Side-chain changes in a minibinder against a bacterial N-acetyltransferase

A tryptophan on a strand near the amino terminus marked the site studied on this target, an N-acetyltransferase from the Chryseobacterium group. The site also took in a neighbouring helix and the glycine-rich loop leading into it. The binder was a 92-residue miniprotein. All structures and outcomes described here were computed predictions, and none was measured in an experiment.

Target sequence: MNGRWTISEEGKNLGKMQYRWLNKSKFDIFSTEVEKEYEGKGYAKNLLNAAVKYARDNRKKISATCSFAKEVFENSAEYNDVYEKN

Starting binder: NSQERFVEIYQEFTKSGGKLAKDKKALKKIIKKLKDLVEESKSKKLKKLFKEAEKYFKQEDNEETAVTISKILDILQKILFPGVKVEYEEED

Predicted complex (target, then binder):
Amino acid sequence: MNGRWTISEEGKNLGKMQYRWLNKSKFDIFSTEVEKEYEGKGYAKNLLNAAVKYARDNRKKISATCSFAKEVFENSAEYNDVYEKN
Amino acid sequence: NSQERFVEIYQEFTKSGGKLAKDKKALKKIIKKLKDLVEESKSKKLKKLFKEAEKYFKQEDNEETAVTISKILDILQKILFPGVKVEYEEED
């Protein structure tokens, strides 16, 4: 089972973050997309926050092949409870 | 306006990825800019977090300062851009 988070503003789709399950306990974030005109406003981070909350609430681990999520996870110890490199 | 000021601060905070956490001068500048936005928000939660960020900064704990600033920015973003929603969707 795979899934995604989408981000919108007043009905307009602005981007998405996609993941795939590696096993029952761990998923990989492989894609983060935000419309170019909306970059720099924290929208990709909003998507990541939702993924992190999901993992924390459900006792899951996250790996990141997408560059945005990988950079955030590797530059802050805040995510060490959920971030698990492959 | 407040949205534009938020975007400037956010871009400065994220400009170097994690390098900002190692740059005390840049953190001090961001804290100064954040103070006015936090006060204007009239949010007790943001004011408490801002005091925590100042405390960590005085303690020279740049990593915890940056983490706390990131939390402040997340909350400010929701206040300043209230029409933004994040939704979960399953894929086959």

In the starting model, the binder's carboxy-terminal strand paired with the target strand bearing Trp5, while its first and fourth helices lay against the target's loop and helix from Gly40 to Asn49. Each step tested a substitution against the baseline, the best design found up to that point.

The first step was Y88F, in the binder's strand. Tyr88 rested against the target's Trp5 and Tyr19 and formed a hydrogen bond with the latter. The substitution was predicted to be harmless, but it offered no advantage and was not kept. Phe88 gave up the hydrogen bond while still touching both aromatic residues, which suggested that the hydroxyl added little.

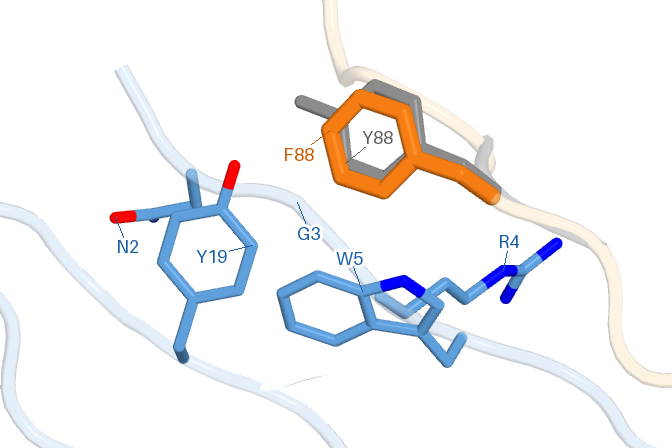
Y88F beside target Trp5 and Tyr19, with the old side chain in gray, the new one in orange and target residues in blue. The close-ups each come from a single predicted structure, whose polar contacts are dashed; the discussion ignores those that don't recur across predictions.

E89D shortened the next side chain along the binder's strand. Glu89 held target Arg4 through both a backbone hydrogen bond and a salt bridge, and also hydrogen-bonded to Thr6. Computed binding hardly moved, and the baseline stood. Aspartate preserved both links to Arg4 and lay against it, so the lost bond to Thr6 appeared dispensable.

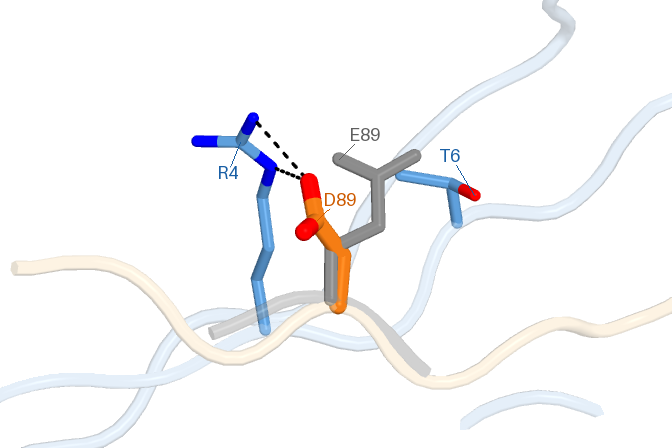
E89D with target Arg4 and Thr6.

Near the binder's end, E91H replaced a glutamate that paired with the backbone of target Asn2 and formed a salt bridge with Arg4. The variant ranked level with the baseline and was set aside. Histidine retained only the backbone bond. A salt bridge so close to a chain end may be too mobile to contribute much.

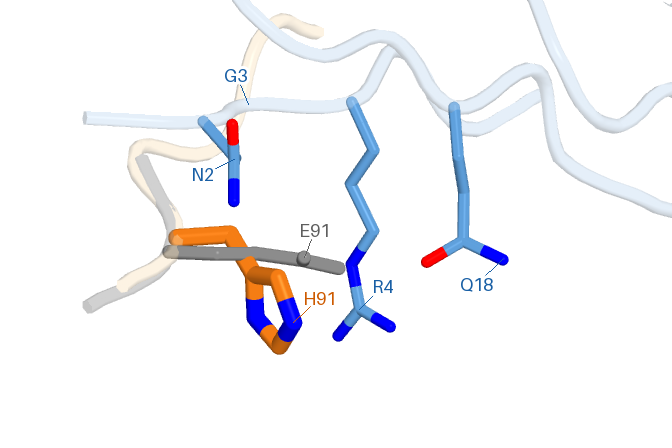
E91H with target Asn2, Gly3, Arg4 and Gln18.

V86M altered a binder valine nestled among the target's Trp5, Ile7 and Asn46. Computed binding went down, and valine stayed. Methionine still touched Trp5 and Asn46 but left Ile7 for Leu47 and Ala50, while the backbone bond between binder Gly83 and target Glu10 disappeared. The longer side chain probably fitted less neatly between the target's strand and helix than valine, whose branched shape also suits a strand.

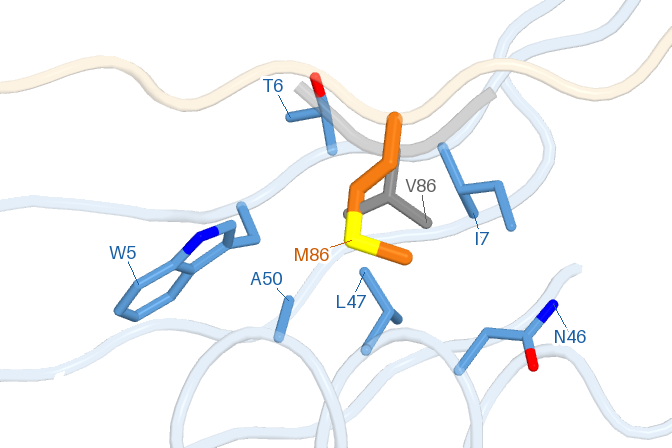
V86M among target Trp5, Ile7, Asn46, Leu47 and Ala50.

In the binder's first helix, F6L replaced a phenylalanine that only grazed target Lys41. This substitution was predicted to be harmful and was dropped. Leu6 made no lasting contact with the target, although binder Glu63 gained a hydrogen bond to the backbone of target Ala77. These contacts did not readily explain the result; the ring may have helped support the binder's own fold.

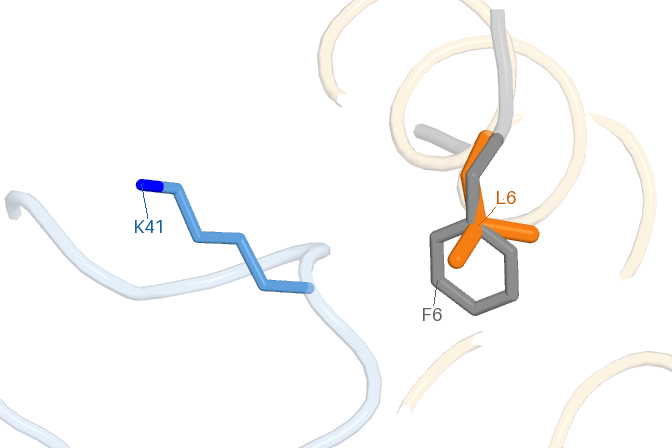
F6L near target Lys41.

The next step, Q77P, fell in the binder's fourth helix, where Gln77 hydrogen-bonded to target Asn46. The variant ranked far lower and was discarded. No reliable arrangement of the complex emerged, so its contacts could not be assigned. Proline lacks the backbone amide hydrogen that a helix needs, and it likely distorted this part of the binding surface.

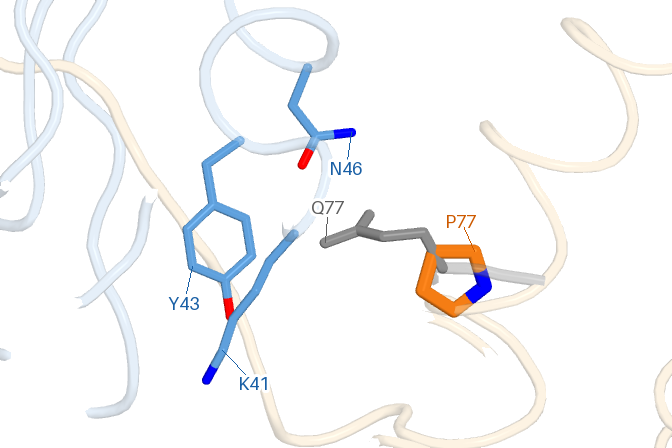
Q77P laid onto the earlier design's pose, with target Lys41, Tyr43 and Asn46.

E89Q removed the charge from binder Glu89, the partner of target Arg4 and Thr6. With computed binding essentially unchanged, the baseline was retained. Glutamine kept the backbone pairing, lost the bond to Thr6 and met Arg4 with a hydrogen bond in place of the salt bridge. Taken with the aspartate result, this implied that neither charge nor exact length was critical here.

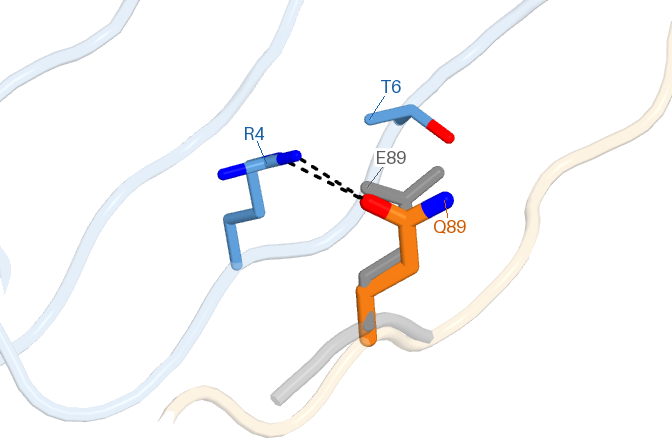
E89Q beside target Arg4 and Thr6.

Y10H exchanged one ring for another in the binder's first helix, where Tyr10 lay across the target's Gly40, Lys41 and Gly42. The design ranked lower, so tyrosine remained. His10 touched only Gly42, and although other binder residues picked up contacts with the loop, binder Glu91 lost its salt bridge to target Arg4. Glycines leave the backbone exposed, and a smaller, more polar ring probably covered that surface less well.

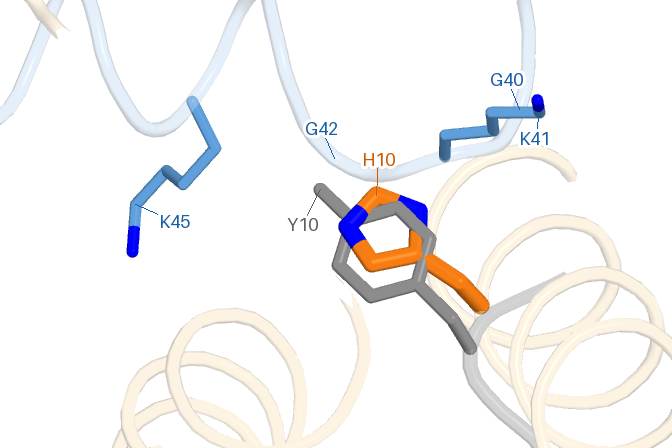
Y10H with target Gly40, Lys41, Gly42 and Lys45.

Farther along the same helix, G17L added a side chain at binder Gly17, which had no persistent contact with the target. Computed binding went up, and the variant became the baseline. Leu17 reached Glu71, Val72 and Asn75 on another target helix. Elsewhere, binder Phe6, Val7 and Phe81 gained contacts with the glycine-rich loop, while Tyr10 drew away from target Lys41 and contacts with target Glu9 and Glu10 were lost. Leucine plausibly buried additional surface, and it may also have steadied the helix by replacing a flexible glycine.

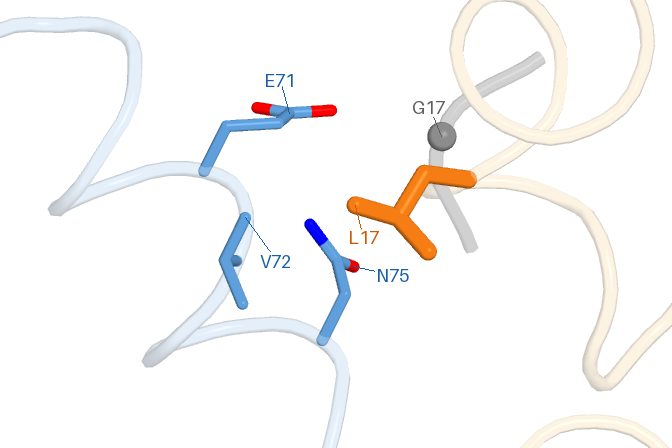
G17L with target Glu71, Val72 and Asn75.

On this baseline, Q77F replaced the binder glutamine that now hydrogen-bonded to both target Asn46 and the backbone of Lys41. Computed binding went up sharply, and the substitution was carried forward alongside G17L. Phe77 settled against the target's Gly42, Tyr43 and Asn46, where the loop entered the helix. Nearby contacts shifted too, with binder Tyr10 returning to target Lys41 and binder Gln11 bonding to the backbone of target Gly40. A broad nonpolar ring probably gained more by covering this surface than glutamine had from hydrogen bonds that water could also supply. Unlike proline, it also suited a helical backbone.

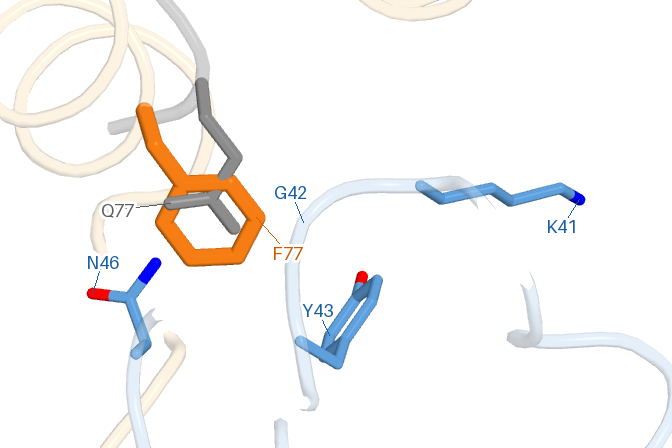
Q77F with target Lys41, Gly42, Tyr43 and Asn46.

E91D revisited the end of the binder's strand, where Glu91 now made only its backbone bond to target Asn2. The variant ranked about the same and was not adopted. Aspartate kept that bond, leaned against Asn2 and formed a salt bridge with Arg4. Gaining this bridge thus seemed to matter as little as losing it had with histidine.

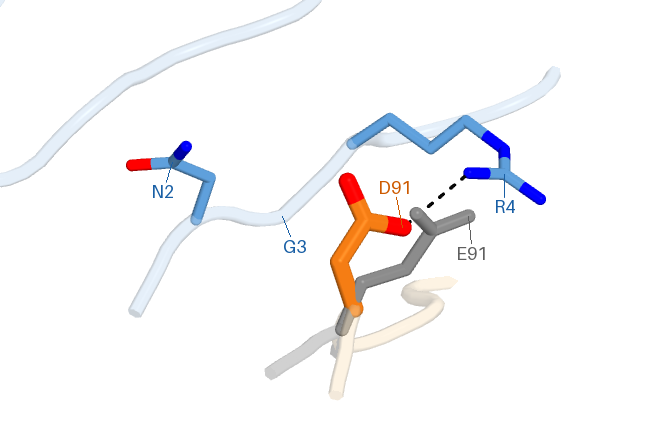
E91D beside target Asn2, Gly3 and Arg4.

E87T placed a branched side chain in the middle of the binder's strand, where Glu87 met target Thr6 through the backbone alone. It was predicted to be harmless, without displacing the baseline. Threonine maintained the pairing and added a hydrogen bond to Thr6, which was perhaps too exposed to water to bring a net gain.

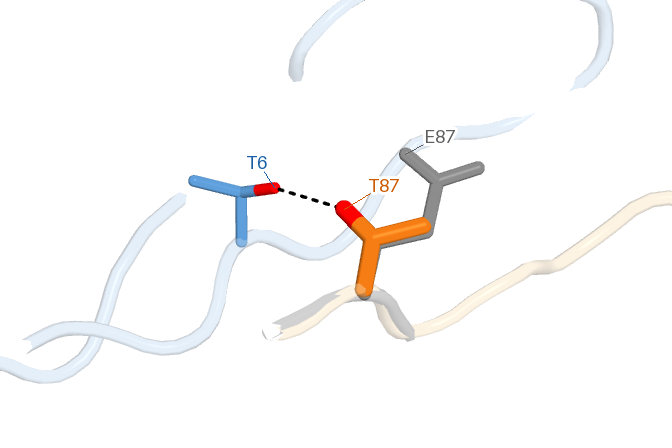
E87T opposite target Thr6.

Y10F removed the hydroxyl from the binder ring that covered target Gly40, Lys41 and Gly42. Computed binding held steady, and Tyr10 was left in place. Phenylalanine covered the same residues and also touched Lys45. Set beside the histidine result, this pointed to the six-membered aromatic ring as the useful part of tyrosine.

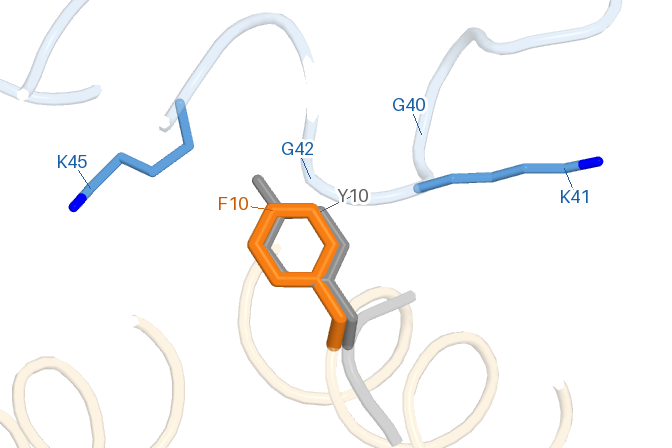
Y10F with target Gly40, Lys41, Gly42 and Lys45.

E87K reversed the charge of binder Glu87, the backbone partner of target Thr6. The ranking scarcely changed, and the baseline stayed as it was. Lysine made the same backbone bond and nothing more, suggesting that the target was indifferent to the sign of the charge here.

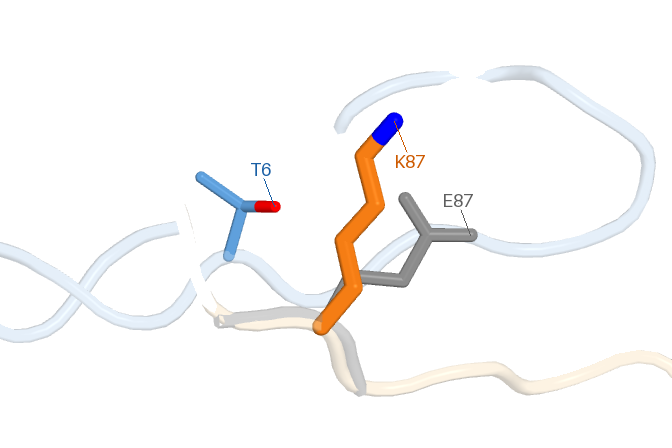
E87K opposite target Thr6.

With E87R, the same glutamate across from target Thr6 gave way to arginine. This too was predicted to be harmless and was not retained. Although arginine can donate several hydrogen bonds, its side chain found no partner on the target, and the backbone apparently continued to do the work.

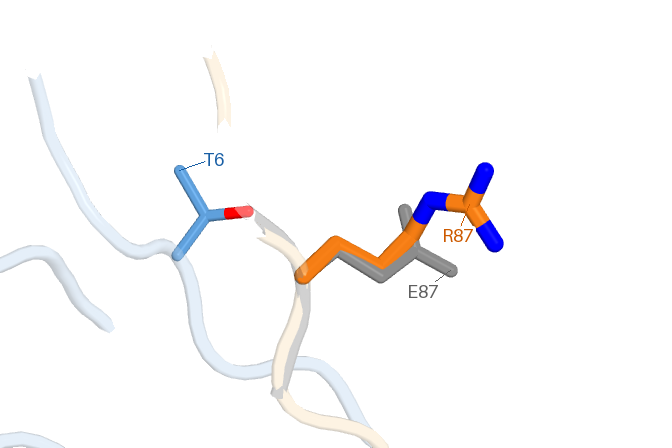
E87R beside target Thr6.

E87A cut the side chain of binder Glu87, still paired with target Thr6, down to a methyl group. The variant ranked alongside the baseline, which was kept. The backbone bond survived again, supporting the inference that this position served the interface through its main chain.

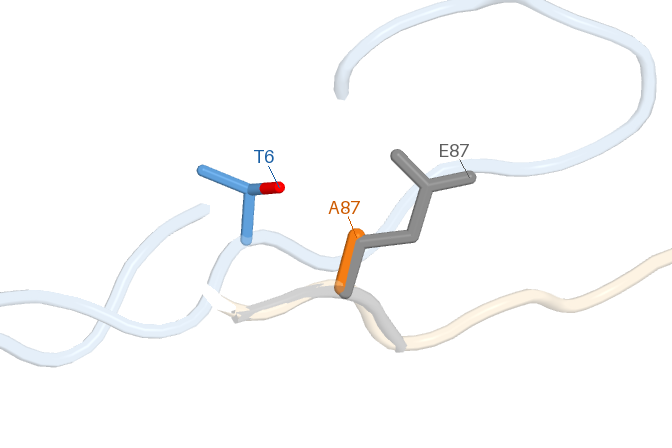
E87A with target Thr6.

V67A trimmed a valine in the binder's fourth helix that rested on target Glu78. Computed binding was little affected, and the substitution was not taken up. Alanine only brushed Glu78, so this contact with a charged loop residue was probably peripheral.

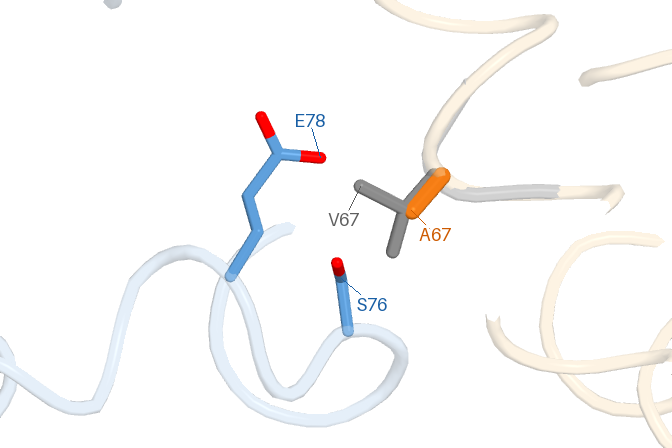
V67A near target Ser76 and Glu78.

The best design overall was G17L+Q77F, which ranked far higher than the starting binder and had a confidently predicted interface. In its model, binder Leu17 rested on target Asn75 alone, and the binder's contacts with target Glu9 and Glu10 were present again.

Final binder: NSQERFVEIYQEFTKSLGKLAKDKKALKKIIKKLKDLVEESKSKKLKKLFKEAEKYFKQEDNEETAVTISKILDILFKILFPGVKVEYEEED

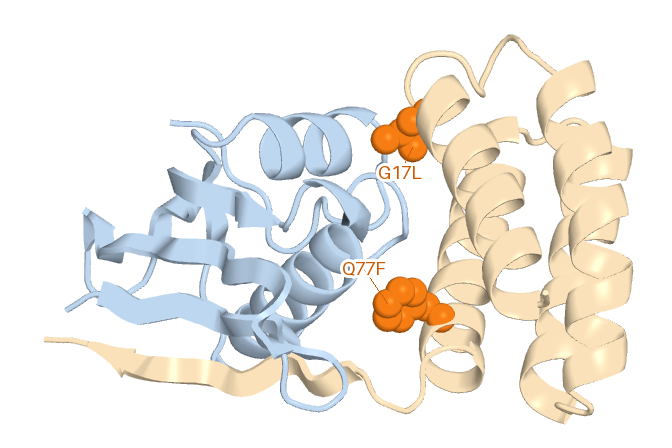
The whole final complex, with the target in pale blue, the binder in pale orange and the side chains of G17L+Q77F as orange spheres.

Taken together, the predictions favored a binder that paired a strand with the target's amino-terminal strand and covered the adjoining surfaces with nonpolar side chains. The largest gain came from phenylalanine at binder position 77, against target Gly42, Tyr43 and Asn46, followed by leucine at binder position 17, near target Asn75. Binder position 10 was best served by tyrosine or phenylalanine over the glycine-rich loop, and position 86 by a compact valine beside target Trp5 and Ile7. Either tyrosine or phenylalanine sufficed at binder position 88. Binder Asp74 retained its polar links to target Lys45 and Asn49, but their value was never tested.

Along the binder's strand, positions 87, 89 and 91 tolerated every side chain tried, always keeping their backbone pairing, and extra hydrogen bonds or salt bridges there brought no predicted benefit. The changes to avoid, according to the predictions, were proline within the binder's helix at position 77 above all, and also methionine at 86, histidine at 10 and leucine in place of the ring at 6.